Designing a minibinder against a DsbD N-terminal domain protein

How does a small helical protein grip a site where nonpolar side chains lie among charged groups and exposed backbone? Covering nonpolar surface is generally rewarding, but a polar group that gives up its water needs a new partner. The target posing this problem is the thiol:disulfide interchange protein DsbD N-terminal domain-containing protein from Anaeromyxobacter, and the binder has 88 residues. All structures and binding outcomes here are predictions from modelling, not measurements.

Target sequence: MIRVLSTLALLVFAPATRAADPAAEAAKSYRIETQGSTTELKAGGKGTLVLSIVPVEKVHVHPQAPLKITLEARGLTLEKTSLGHKDAVDPKAEGPRFEVPFVATAAGKQDATAKLDFFICSDQWCVKQTRDVTVAVNVK

Starting binder: MKLSKEEIEKELKEYLKGYDKEDFENIKKIIEEYGLYEIFEMIIFILLINKEKGDELFSQFLFKISNKKSKEEIVKYFKKKFKEYENQ

The two are predicted to dock like this:
Amino acid sequence: MIRVLSTLALLVFAPATRAADPAAEAAKSYRIETQGSTTELKAGGKGTLVLSIVPVEKVHVHPQAPLKITLEARGLTLEKTSLGHKDAVDPKAEGPRFEVPFVATAAGKQDATAKLDFFICSDQWCVKQTRDVTVAVNVK
Amino acid sequence: MKLSKEEIEKELKEYLKGYDKEDFENIKKIIEEYGLYEIFEMIIFILLINKEKGDELFSQFLFKISNKKSKEEIVKYFKKKFKEYENQ
Repeated sequence: MIRVLSTLALLVFAPATRAADPAAEAAKSYRIETQGSTTELKAGGKGTLVLSIVPVEKVHVHPQAPLKITLEARGLTLEKTSLGHKDAVDPKAEGPRFEVPFVATAAGKQDATAKLDFFICSDQWCVKQTRDVTVAVNVK
Repeated sequence: MKLSKEEIEKELKEYLKGYDKEDFENIKKIIEEYGLYEIFEMIIFILLINKEKGDELFSQFLFKISNKKSKEEIVKYFKKKFKEYENQ
């Protein structure tokens, strides 16, 4: 009976696209954190945009595979808008951190957006990841 | 191998458009030192047809290099994978 199998195990295992798929595991194996970013300052002020890829235990960002972070902002002048491995605070860390100086140029709510392309790896797999994150900056 | 080494490198550079120059140079050096241009040509062909499948194969390439697999083991793995994709 298909319905009986569904009640016993299917609710645990029937979201099958989530549990057995390396891509699904990889997507849940890290967080993008923005703590440390300057989120309030005056026009003409200097701040720092902070991005961290924070893997779970036994997972790491591939230290030699291609990595690209593309930044866009209106009303903020970023020191650099294209980041790679060399821009990480500690290039050898399992979870790289990026600190990007900026000058606030226009008052108002300004969004800094980042597109992160990287490879996340465990001892069983490596999977390419593309993520978008936004840091809101209130410029007075 | 249907493409020249230079043509394969051009496609790699396009795939890595917007990445640091070092990322391209690192992958190129690996392909050269291991003699894997034929394998990488096939990965490129799959990337052009199905980006998701091609990205998966490129990820496996990186994984096996990081785990220090021999050229012979890498070639065997990818030839099997390419055969499987042909049959789908």

At the start, binder L16, Y19, D23, I27 and F58 gather around P66 in a target loop. Binder helix 4 lies across target F119 and the stretch from D123 to C126, while binder D20 and D55 form salt bridges with target K86 and K128, respectively. Each trial edits the baseline, meaning the best design so far, and is compared with it.

Q: What do Y15F in helix 1 and G18A in the following loop do?

A: Predicted binding is much weaker, and the baseline stays. Binder Y15 hydrogen-bonds to target K128, and G18 grazes target K68 and S82. The variant has no reliable bound position. Losing the hydroxyl or glycine's backbone freedom could matter, but the effects cannot be separated.

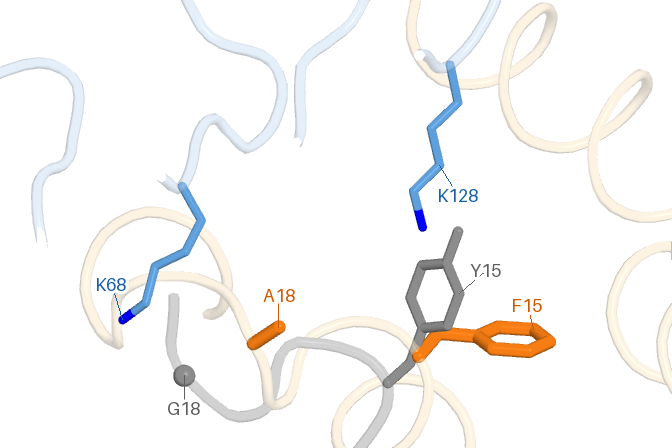
G18A and Y15F are shown near target K68 and K128, with old side chains gray, new ones orange and target residues blue. Each close-up shows one of several predicted models, with close polar atoms joined by dashes; the text goes by what most predictions agree on, which may be fewer bonds.

Q: How does the binder fare with L12F in helix 1 and the loop edits K17E and D20G?

A: It is predicted to bind far worse. In the baseline, L12 has no lasting target contact, K17 makes a backbone hydrogen bond with target K68, and D20 pairs with target K86 while lying near the like-charged D87. The variant cannot be placed with confidence, leaving the cause open.

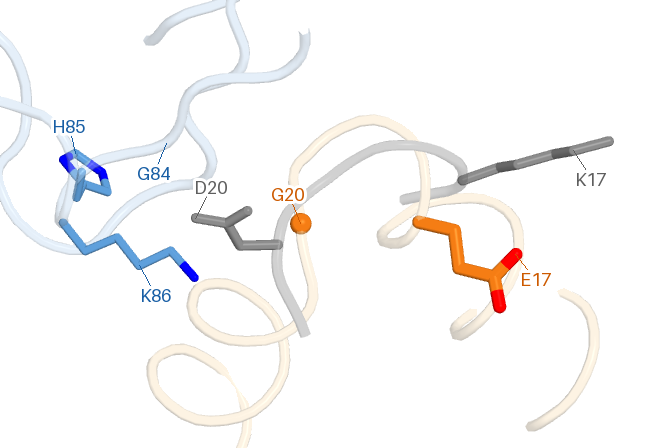
D20G and K17E appear beside target G84, H85 and K86.

Q: What about Y19D in the loop with S59A in helix 4?

A: The pair is expected to hurt greatly. Binder Y19 rests against target P66, L67 and K68, while S59 meets target F119 and hydrogen-bonds to the backbone of K128. No dependable complex emerges, but a short, charged aspartate is plausibly a poor substitute for a broad ring.

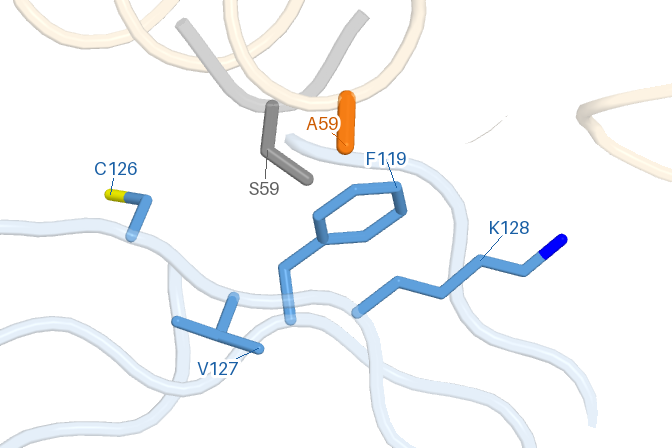
S59A is overlaid on the baseline pose near target F119, C126, V127 and K128.

Q: What happens with Y19Q and, in helix 2, D23M?

A: The change is computed to be very unfavorable. Binder D23 touches target P66 and hydrogen-bonds to the backbone of L67. Methionine is ill suited to that bond, and glutamine removes the ring at position 19. Either loss might explain why the variant finds no convincing fit.

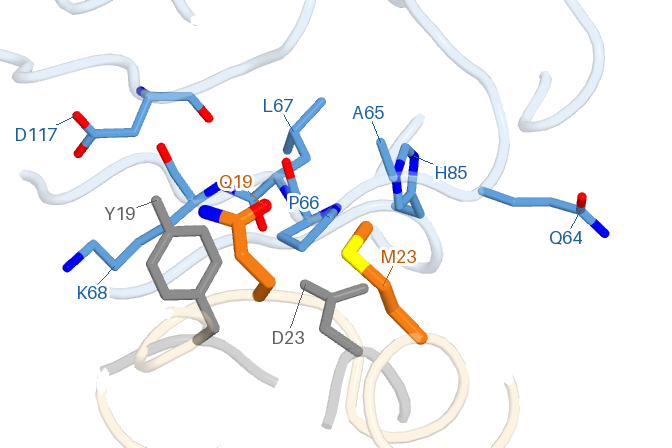
Y19Q and D23M are overlaid on the baseline pose around target P66, L67 and K68.

Q: Do I27Y in helix 2 and K51Q in helix 4 help or hurt?

A: They are expected to hurt badly, and the binder's placement becomes uncertain. I27 leans on target P66, and K51 sits near the like-charged target K128. Removing that repulsion seems harmless, so suspicion falls on the bulkier tyrosine, though it is not tested alone.

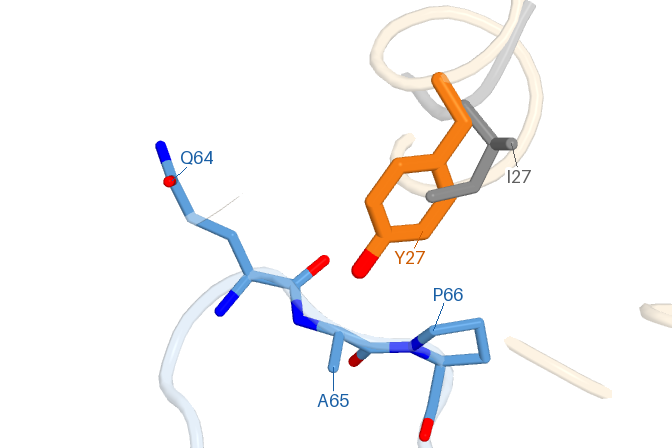
I27Y is overlaid on the baseline pose beside target Q64, A65 and P66.

Q: What follows from Y15R together with L62F in helix 4?

A: Predicted binding is far weaker. Binder R15 loses the tyrosine's hydrogen bond to target K128, perhaps because arginine and lysine repel. F62 keeps the leucine's contacts with target A65 and F119, adds target P66 and H62, and makes a backbone hydrogen bond with the latter. That wider reach does not rescue the pair.

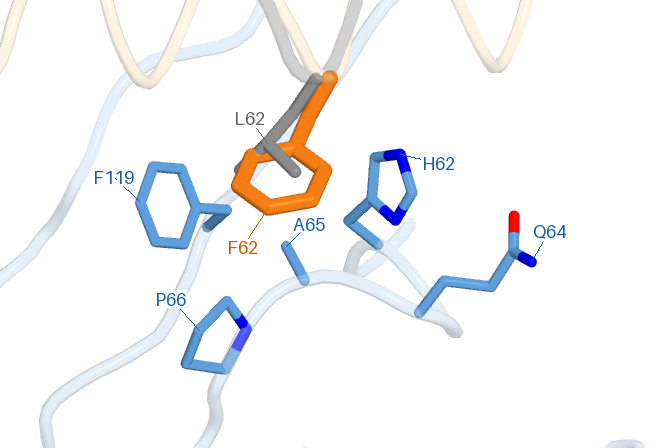
L62F is shown with target H62, Q64, A65, P66 and F119.

Q: What if Y19D is paired with D55Q in helix 4?

A: This is predicted to diminish binding sharply, with no trustworthy bound arrangement. Binder D55 lies against target K128 in a salt bridge that neutral glutamine cannot form. The Y19 ring also goes, so both charge pairing and packing probably suffer.

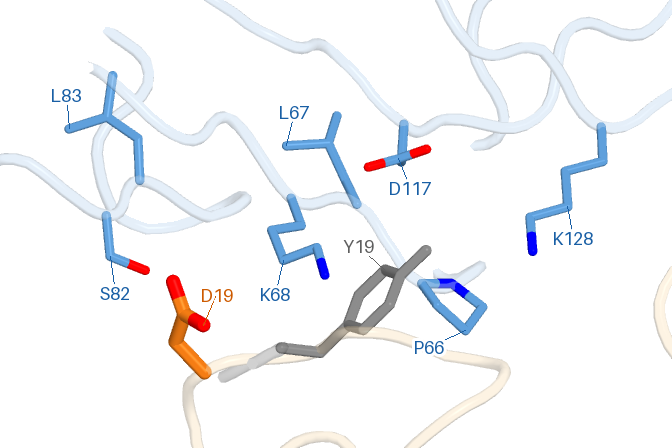
Y19D is overlaid on the baseline pose near target P66, L67 and K68.

Q: How do L16F in helix 1, D23N and D55R work together?

A: They are computed to be strongly unfavorable, and the new contacts are uncertain. In the baseline, L16 and D23 both touch target P66. Phenylalanine may crowd it, asparagine may weaken the bond to the target L67 backbone, and arginine may repel target K128.

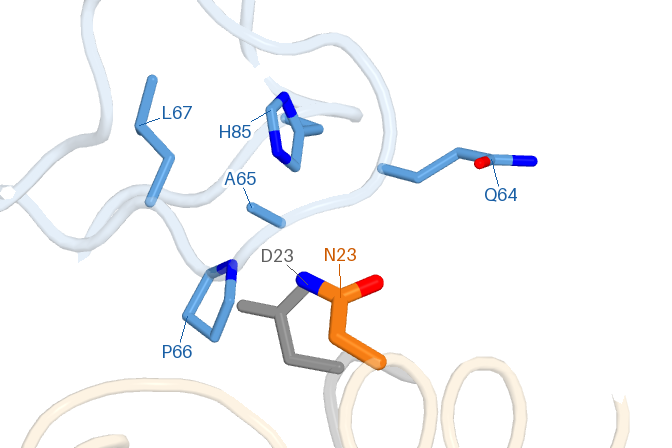
D23N appears with target Q64, A65, P66, L67 and H85.

Q: What is the effect of Y34N in helix 2 with S59G?

A: This variant is predicted to bind better and becomes the baseline. Binder position 34 has no lasting target contact before or after. G59 gives up the serine's hydrogen bond to the target K128 backbone and only brushes target F119 and C126. These contacts do not explain the gain, and neither edit can be credited alone.

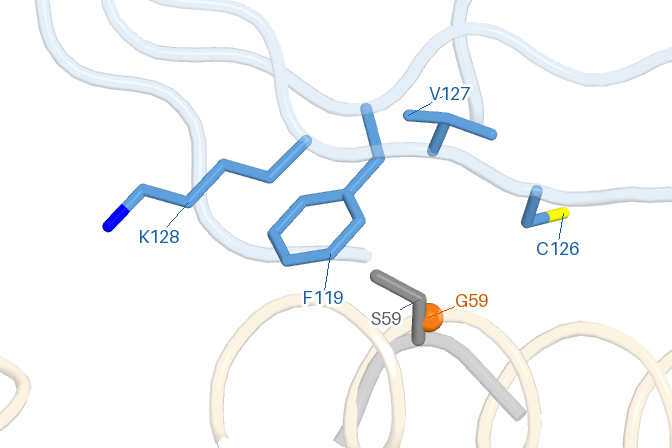
S59G is shown beside target F119, C126, V127 and K128.

Q: Where do D20S, D23V and L62K lead?

A: Predicted binding is much weaker, and no credible complex forms. Valine's side chain cannot replace the hydrogen bond from binder D23 to target L67, and serine cannot form a salt bridge with target K86. Lysine brings charge to where leucine meets target A65 and F119. Any of these could contribute.

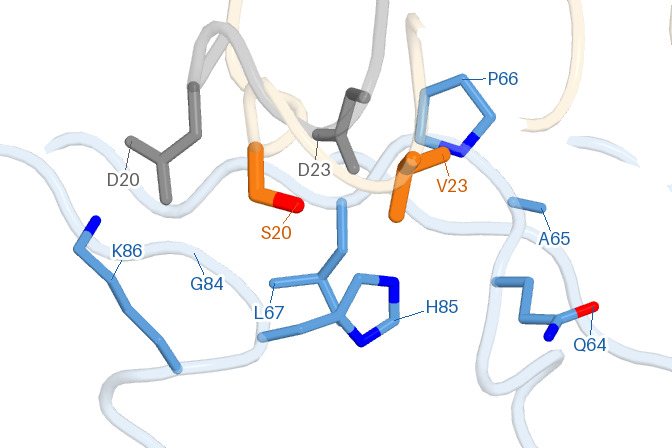
D23V and D20S are overlaid on the baseline pose near target P66, L67, H85 and K86.

Q: What comes of I46V in helix 3 with D55E and S66D in helix 4?

A: The set is predicted to boost binding, and all three edits join the baseline. Binder E55 keeps the salt bridge and packing with target K128. D66 retains the serine's hydrogen bond to target H62 and now also rests against it, while position 46 stays out of contact. Elsewhere, binder K51 no longer sits close to target K128, D20 loses its bridge to target K86, and L62 leaves target A65. A closer fit at the histidine and less repulsion may outweigh those losses.

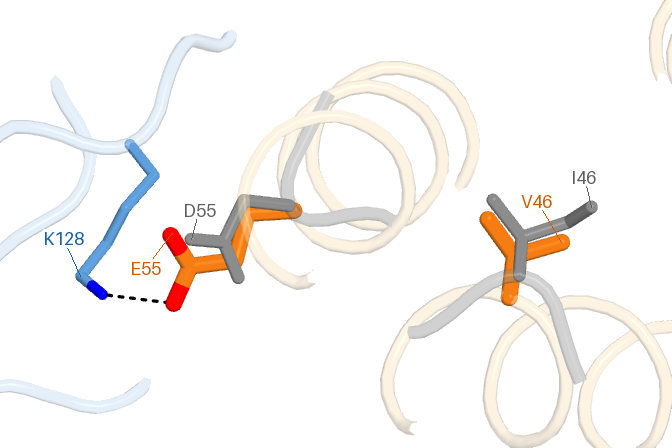
D55E and I46V are shown with target K128.

Q: How does the baseline respond to I27W and D66M?

A: The variant is predicted to bind much worse. Binder W27 still touches target P66 and adds a hydrogen bond to the target Q64 backbone, but D23 loses its hold on target P66 and L67. M66 touches target H62 without a hydrogen bond. The large tryptophan may be displacing a useful neighbor.

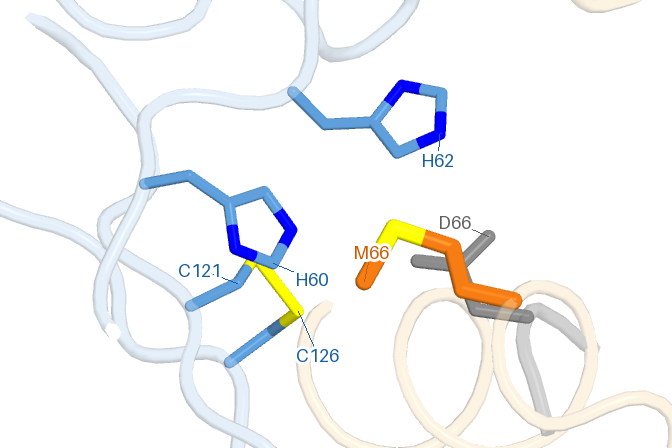
D66M appears near target H60, H62, C121 and C126.

Q: What about Y19L with F63Y in helix 4?

A: These are expected to hurt severely. Binder Y63 covers target D123 through C126 just as phenylalanine does. L19, however, leaves target P66, L67 and K68 and only skims target Q64 and H85. Although binder L62 gains contacts with target H62 and A65, the missing ring at position 19 probably costs more.

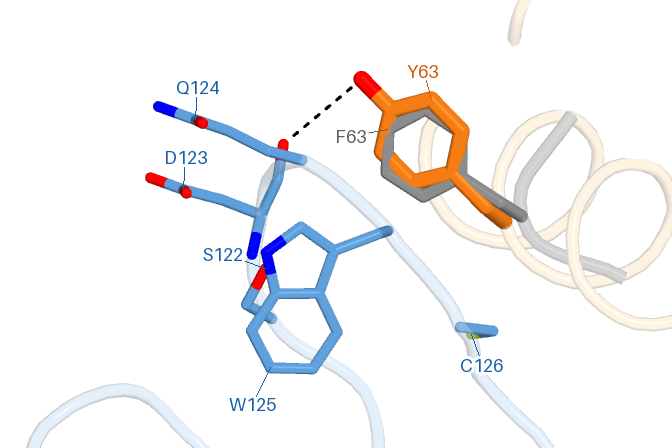
F63Y is shown against target S122 through C126.

Q: Which way do I27F and F63V move the prediction?

A: Predicted binding is weaker. Binder F27 meets target Q64 and A65 instead of P66, which binder L16 and D23 also leave. V63 keeps target Q124 and W125 but loses D123 and C126. New hydrogen bonds to target S82 and H85 and a restored bridge to K86 apparently do not repay the lost packing.

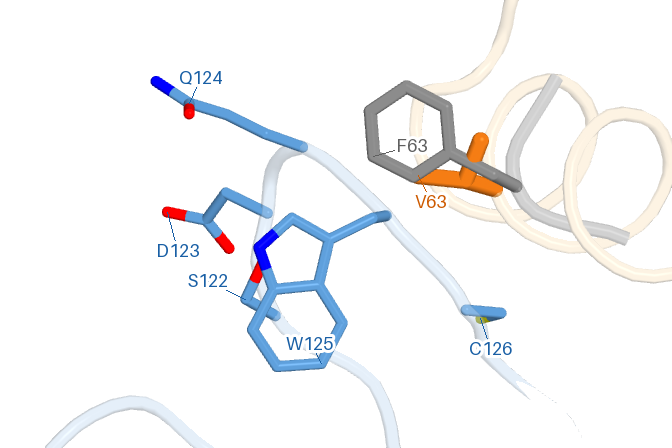
F63V appears beside target S122 through C126.

Q: What happens when L62F accompanies F63N?

A: The pair is computed to be unfavorable, so the baseline stays. Binder F62 trades target F119 for H62, A65, P66 and C126, while binder F58 loses target P66. N63 keeps target W125 and C126 but not Q124, and both it and binder N67 hydrogen-bond to the target D123 backbone. The new bonds may be worth less than the aromatic packing given up.

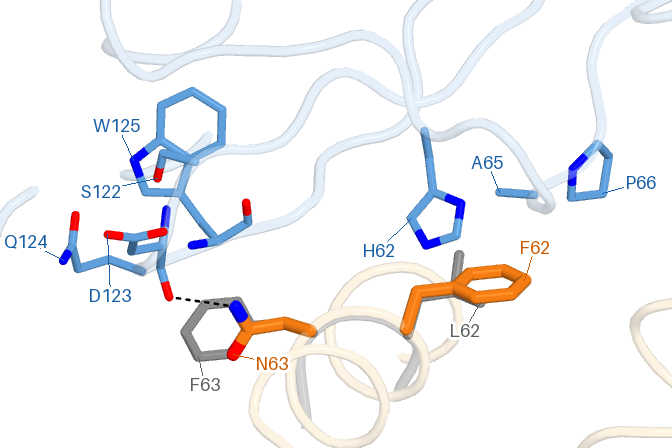
F63N and L62F are shown with target H62, A65, P66 and S122 through W125.

Q: What do Y15L and D23T do?

A: They are predicted to diminish binding greatly and are not kept. Binder Y15 only grazes target K128 in this baseline, and L15 makes no lasting contact. T23 still touches target P66 but loses the hydrogen bond to the L67 backbone. That loss is the likelier cause, despite new contacts from binder D20 to target H85 and from L62 to target H62 and C126.

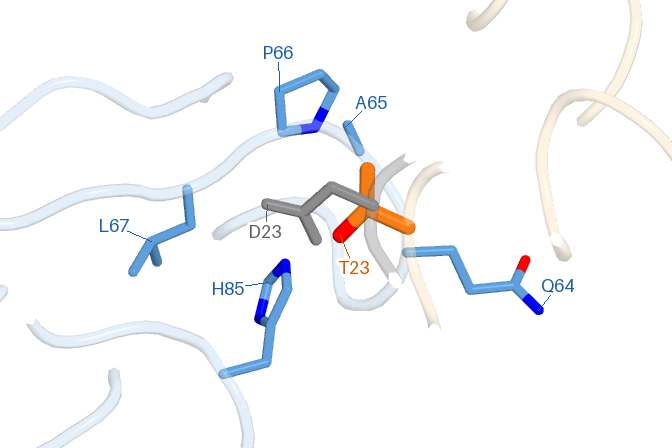
D23T appears with target Q64, A65, P66, L67 and H85.

The best design overall carries Y34N, I46V, D55E, S59G and S66D. It is predicted to bind far better than the start, with a confidently modelled interface.

Final binder: MKLSKEEIEKELKEYLKGYDKEDFENIKKIIEENGLYEIFEMIIFVLLINKEKGEELFGQFLFKIDNKKSKEEIVKYFKKKFKEYENQ

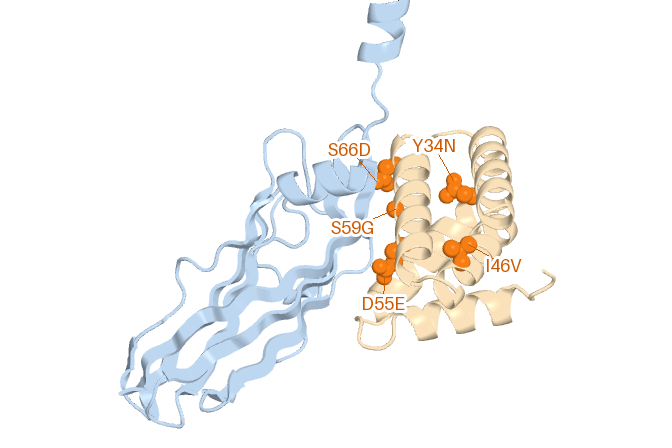
The whole final complex shows the target in pale blue, the binder in pale orange and side chains that differ from the start as orange spheres.

For this target, the predictions favor surrounding its P66 with binder L16, I27, F58 and an aromatic Y19, plus an aspartate at 23 that reaches the target L67 backbone. Along binder helix 4, they favor leucine at 62 against target F119 and phenylalanine at 63 across target D123 to C126, and they accommodate glycine at 59. Acidic binder side chains suit the polar edges, with E22 at target K86, E55 at target K128 and D66 at target H62.

The predictions disfavor designs that remove the ring at binder position 19 or 63, replace D23, put aromatic bulk at 27 or 62, or drop the negative charge at 55. Because every trial combines edits, each of these single-position preferences remains an inference.